Client: The target is a 2'-phosphotransferase from Pentapetalae: MSPEEAPVCVHGTYRKNLESILASGLKRMNRMHLHFSCGLPTDGMRRDVNLLIFLDIKKALEDGIAFYISDNKVILTEGVDGVVPVDYFQKIESWPSRQPIPF

The starting minibinder is: QRFRREMRALLREQRAFYRRFKRRYRRELRRARSRRERERIRALFAKYGYAFDAFVGGEDEEEYASDFSPEAAYRALRRLVRTPAFRRFRRELR

This is the structural model for those sequences.
């Protein structure tokens, strides 16, 4: 896929996970892929997320990381050996307040 | 209560398949002989794997690999397993 197909690539999660994510990146764990949304939280996302991590998908694609879009417009990647490193985080915001969180 | 029982029943049915699905994916990637073939395999398994990932994967783990709600994951998987396209895909994996 191309960067133009996913101008927004965002993962909703929880503030309590931020330290672990910044230390190790986003990990797929036992799943085949990490999952991202093409836009801000929708009715399919966990209702209580309070942190949004946006990816620089253009940089990731240029560096050879593969991404796929499902029929339900979910963006999927295996990252690098199951991890999307912090190097590819474009920005982090609180949700729903949308306040920037430095990292 | 009935919804929760249905979710548990579907989960039990799909765990063994999800393990086989992941094993088959890894095997297909190892057997691929070109970059083009590997990309095709990755795309195909991503197309049908996301609902299984969301519904079956990640129990008891910290939930930062998938932000799907459990209810949305269940609905997506139930819809997927009933579609003719998925049934064809499953047959073609044999």
């Amino acid at each position: 896929m191309s960067p133009e197909e996913a101008p927004v690539c965002v993962h909703g999660t929880y503030r309590k996970n931020l330290e672990s994510i910044l230390a190790s990146g986003l990990k797929r764990m036992n799943r085949m892929h990490l999952h991202f949304s093409c836009g801000l939280p929708t009715d399919g996302m966990r209702r209580d997320v309070n942190l949004l991590i946006f990816l620089d998908i253009k940089k990731a694609l240029e560096d050879g990381i593969a991404f796929y879009i499902s029929d339900n417009k979910v963006i999927l990647t295996e990252g690098v050996d199951g991890v999307v490193p912090v190097d590819y985080f474009q920005k982090i915001e609180s949700w729903p307040s949308r306040q920037p969180i430095p990292f | 209560q009935r919804f929760r029982r249905e979710m548990r029943a579907l989960l039990r049915e799909q765990r063994a398949f999800y393990r086989r699905f992941k094993r088959r994916y890894r095997r297909e990637l190892r057997r691929a002989r070109s970059r083009r073939e590997r990309e095709r395999i990755r795309a195909l398994f991503a197309k049908y794997g996301y609902a299984f990932d969301a519904f079956v994967g990640g129990e008891d783990e910290e939930e930062y690999a998938s932000d799907f709600s459990p209810e949305a994951a269940y609905r997506a998987l139930r819809r997927l397993v009933r579609t003719p396209a998925f049934r064809r895909f499953r047959r073609e994996l044999r």

Where do they meet?

Consultant: Binder helix 1 covers target M32, helix 2 runs from target Y68 to H35, and helix 3 and the following loop reach target H11 and R46. All structures here, and all gains, losses and ties, are computed rather than measured.

Client: What does Y50->E + D67->G do?

Consultant: It ranks better and becomes the current lead. On helix 2, Y50 only packs against the target, whereas E50 hydrogen-bonds to target S70 and N72. In the loop, G67 gives up target H11 and G12 but pairs with the backbone of M45 as well as R46. Either mutation could be responsible.

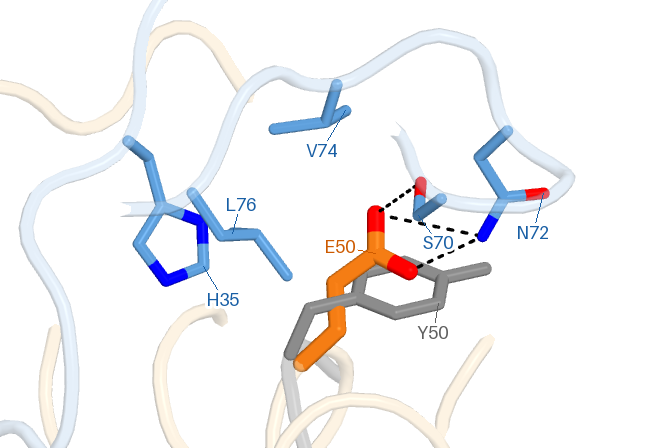
Y50->E beside target S70 and N72, with the old side chain gray, the new orange and target residues blue. These views use one predicted model apiece and draw its polar contacts as dashes; the discussion ignores those that don't recur across predictions.

Client: And A46->R + D53->L + Y64->F?

Consultant: It ranks far worse, with no reliable placement. Leucine cannot reproduce D53's side-chain hydrogen bonds from helix 2 to target M32, H33 and H35, while phenylalanine lacks the hydroxyl Y64 offers target S20. R46 also adds bulk near target H33. Any of these could hurt.

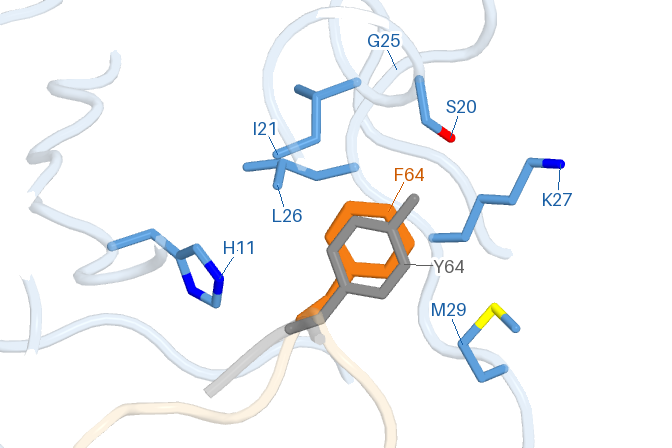
Y64->F near target S20, I21 and M29.

Client: How about Y18->L + A43->R?

Consultant: This comes out far behind in the prediction. Leucine cannot keep Y18's hydrogen bond from helix 1 to the target N30 backbone, whereas A43 only grazes target Y68. That bond is a plausible cause, but the mutant's position is uncertain.

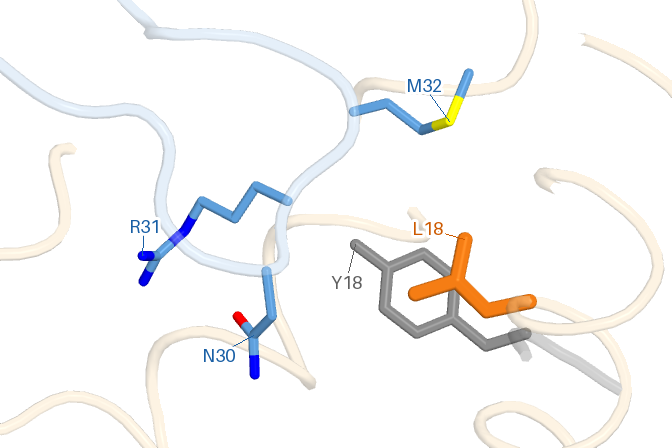
Y18->L beside target N30.

Client: F21->M + G58->A?

Consultant: It ranks about level, so the current lead stays. Methionine rests against target M32 as phenylalanine does, suggesting either hydrophobic side chain serves. Loop residue G58 has little contact to lose.

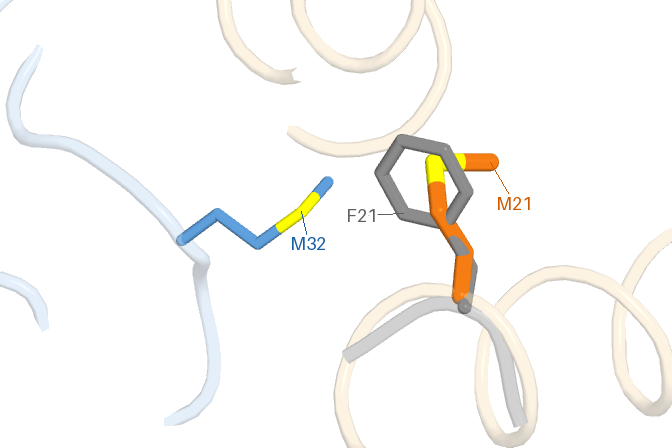
F21->M against target M32.

Client: What about R42->H + E63->Q?

Consultant: That is expected to reduce affinity. H42 engages target H33, Y68 and L76, where R42 makes little contact, and Q63 keeps its backbone bonds to target T13 and N17. Elsewhere, binder Y64 loses its bond to target S20, and binder R26 approaches the like-charged target R28, possibly outweighing the gains.

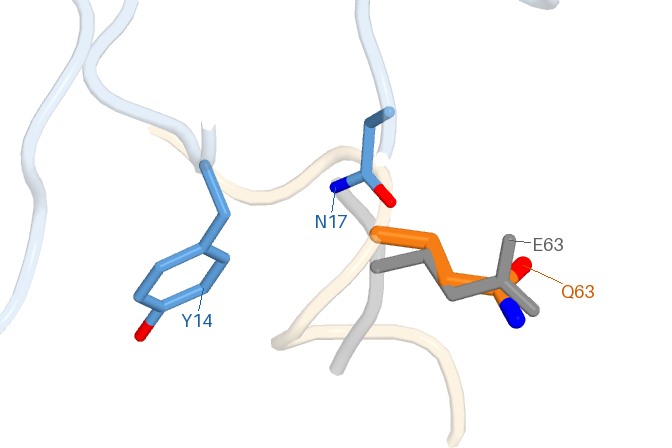
E63->Q near target Y14 and N17.

Client: D53->I + Y64->E + G67->L?

Consultant: It ranks much worse and cannot be placed confidently. Isoleucine removes D53's polar group, glutamate puts charge where Y64 meets hydrophobic target I21 and L26, and leucine may restrict the loop. Their effects cannot be separated.

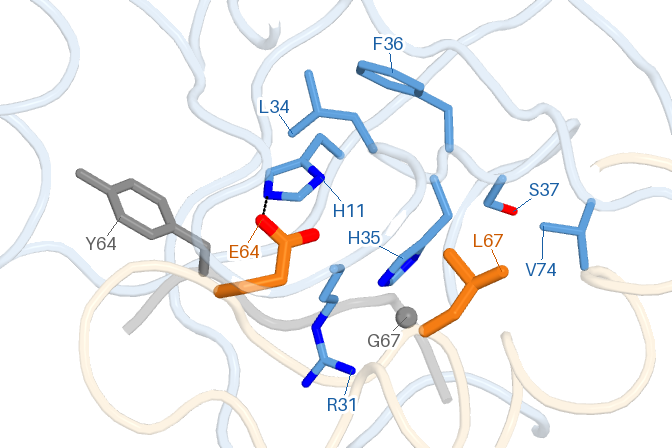
Y64->E + G67->L with target H11, R31 and H35.

Client: How does F45->M + S69->N fare?

Consultant: It is predicted to destabilize the complex greatly, leaving no dependable pose. In the current lead, F45 on helix 2 lies against target M32, and loop residue S69 pairs backbones with target G44. Ring packing or loop shape may suffer.

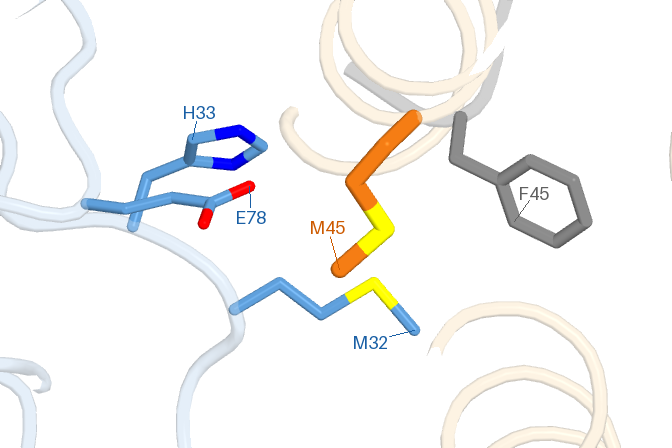
F45->M near target M32, H33 and E78.

Client: A43->Y + E50->Q + E63->Q?

Consultant: This ranks worse. Y43 gains packing against target Y68, but Q50 hydrogen-bonds to target H35 instead of S70, and Q63 loses target T13. Binder F45 also leaves target M32. A carboxylate may suit position 50 better, though this mutant doesn't isolate it.

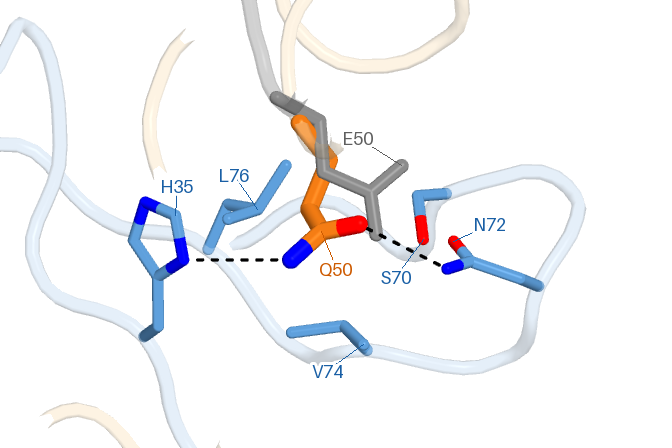
E50->Q among target H35, S70 and N72.

Client: And E63->G + S69->T?

Consultant: The prediction puts it far behind. T69 retains the backbone bond to target G44, but G63 loses those to target T13 and N17, and binder E61 lets go of target N30. Flexible glycine may loosen helix 3.

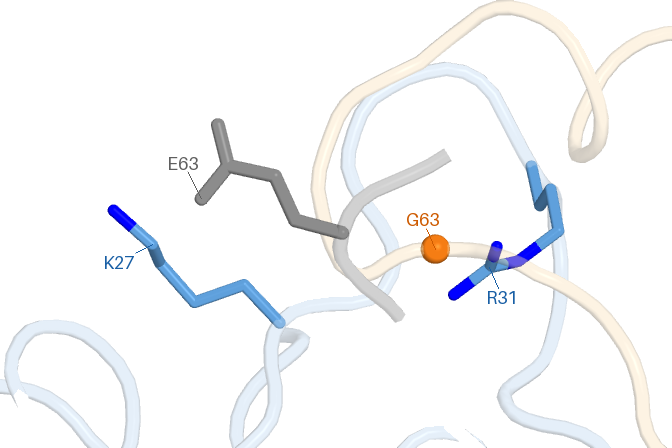
E63->G near target K27 and R31, with the old binder overlaid on the new pose.

Client: Y18->S + D53->S?

Consultant: It is expected to reduce affinity sharply, and its placement is unresolved. Serine is probably too short to replace Y18 at target N30, or D53 at target M32, H33 and H35.

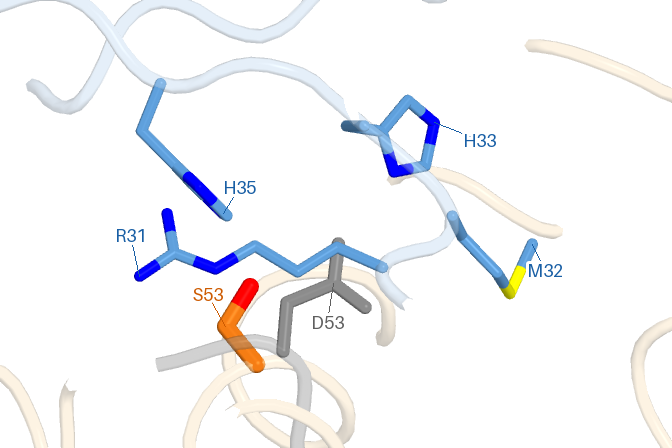
D53->S beside target M32, H33 and H35.

Client: What happens with A43->R + E63->A + F68->P?

Consultant: It comes out ahead in the prediction and becomes the current lead. R43 packs against target Y68, so the earlier setback with A43->R more likely involves Y18->L. A63 trades target T13 and N17 for packing and a backbone bond at R31. P68 drops F68's contacts with target G44 and V74. Alanine might steady helix 3 and proline the loop, but no single mutation can be credited.

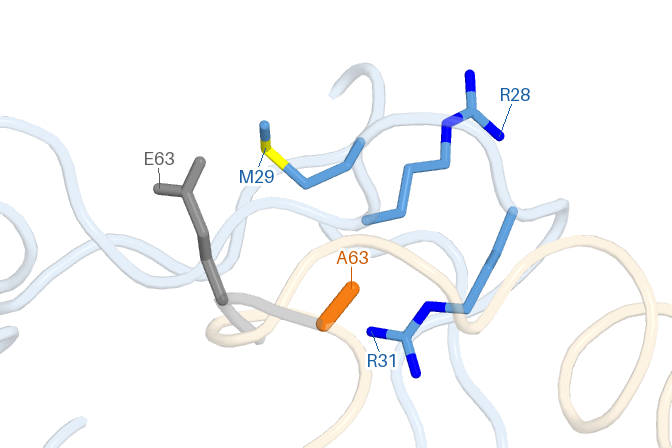
E63->A near target M29 and R31, with the old binder overlaid on the new pose.

Client: K22->T + E50->L + D60->I?

Consultant: It ranks far worse, without a trustworthy pose. Leucine cannot make E50's bonds to target S70 and N72, and threonine may not reach target N30 as K22 does. The effect of replacing loop residue D60, which touches target M29, is unclear.

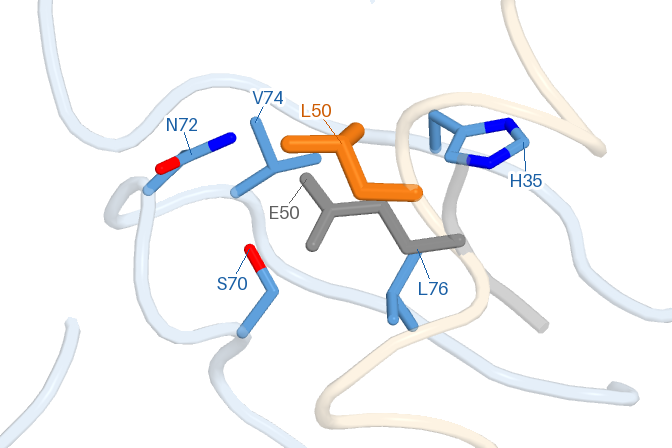
E50->L near target S70, N72 and V74.

Client: How about F21->Y + E50->H + Y64->S?

Consultant: Strong destabilization is predicted. Y21 still meets target M32, and Y64 has no steady contact in the current lead. However, H50 exchanges the bonds to target S70 and N72 for packing against H35 and L76, and binder Y18 loses target N30. Those missing bonds may explain it.

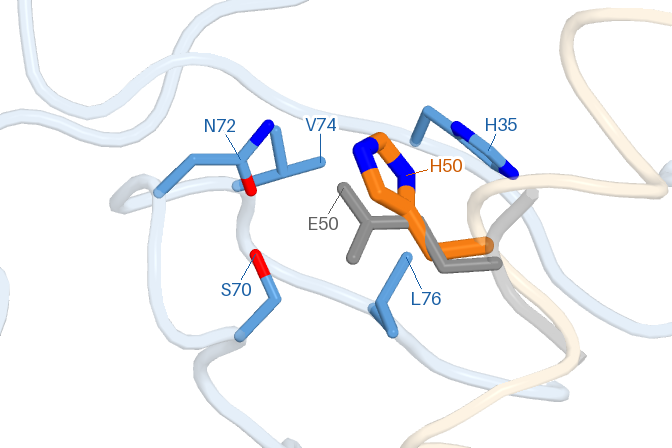
E50->H among target H35, S70, N72 and L76.

Client: R43->G + E61->V + S69->D?

Consultant: It falls well behind in the prediction, with no convincing placement. Glycine removes the side chain lying against target Y68, and valine cannot keep E61's salt bridge from helix 3 to target K16. S69 now lacks a steady contact, so its part is unclear.

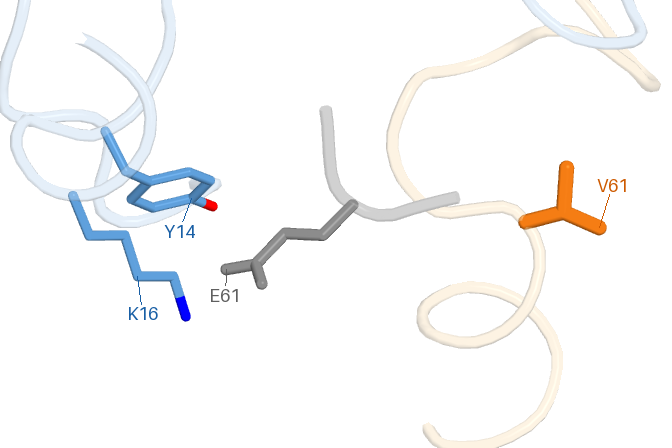
E61->V near target Y14 and K16, with the mutant overlaid on the earlier pose.

Client: E39->R + A65->S + P68->V?

Consultant: Reduced affinity is expected. On helix 2, R39 loses E39's hydrogen bond and packing with target Y68, a plausible cause. S65 touches target Y14 just as alanine does, and V68 merely brushes target R46.

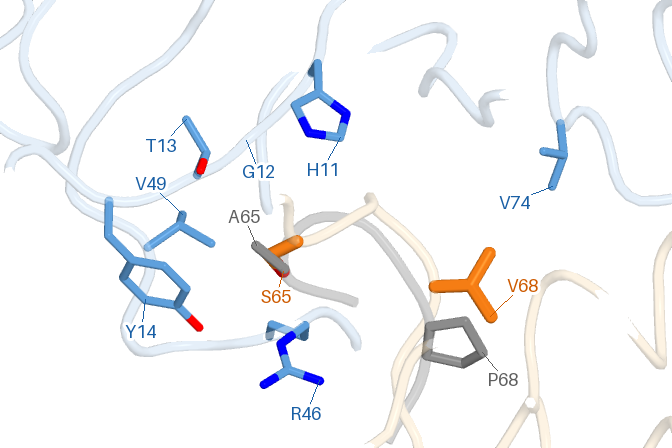
A65->S + P68->V near target Y14 and R46.

Client: And E50->D + G57->D?

Consultant: It ranks far worse. Yet D50 keeps the bonds to target S70 and N72, and D57 gains a salt bridge to target R31. Binder Y18 loses its bond to target N30, but the contacts don't clearly explain so large a drop.

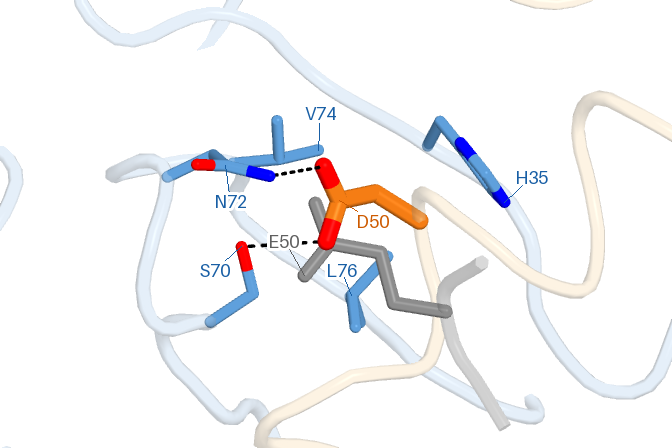
E50->D beside target S70 and N72.

Client: Which design is best overall?

Consultant: The one carrying A43->R + Y50->E + E63->A + D67->G + F68->P, which ranks better than the start and has a confidently predicted interface: QRFRREMRALLREQRAFYRRFKRRYRRELRRARSRRERERIRRLFAKYGEAFDAFVGGEDEEAYASGPSPEAAYRALRRLVRTPAFRRFRRELR

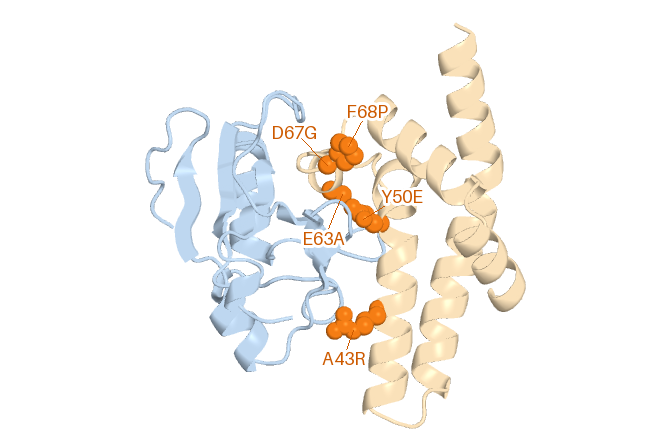
The final complex, with the target pale blue, the binder pale orange and mutated side chains as orange spheres.

Client: What does this target want from a binder?

Consultant: The predictions favor hydrophobic cover for target M32 from binder F21, Y25 and F45, with methionine apparently tolerated at 21. They favor polar anchors around it: binder Y18 and K22 at the target N30 backbone, D53 at target M32, H33 and H35, and E50 at target S70 and N72. At the edges, binder E39 and R43 hold target Y68, E61 pairs with target K16, and a small A63 meets target R31.

Mutants that replace binder Y18, D53 or E50 all rank worse, though each carries other mutations too. The predictions therefore argue against shortening those anchors or making them hydrophobic, and against assuming that an extra contact or salt bridge improves a design.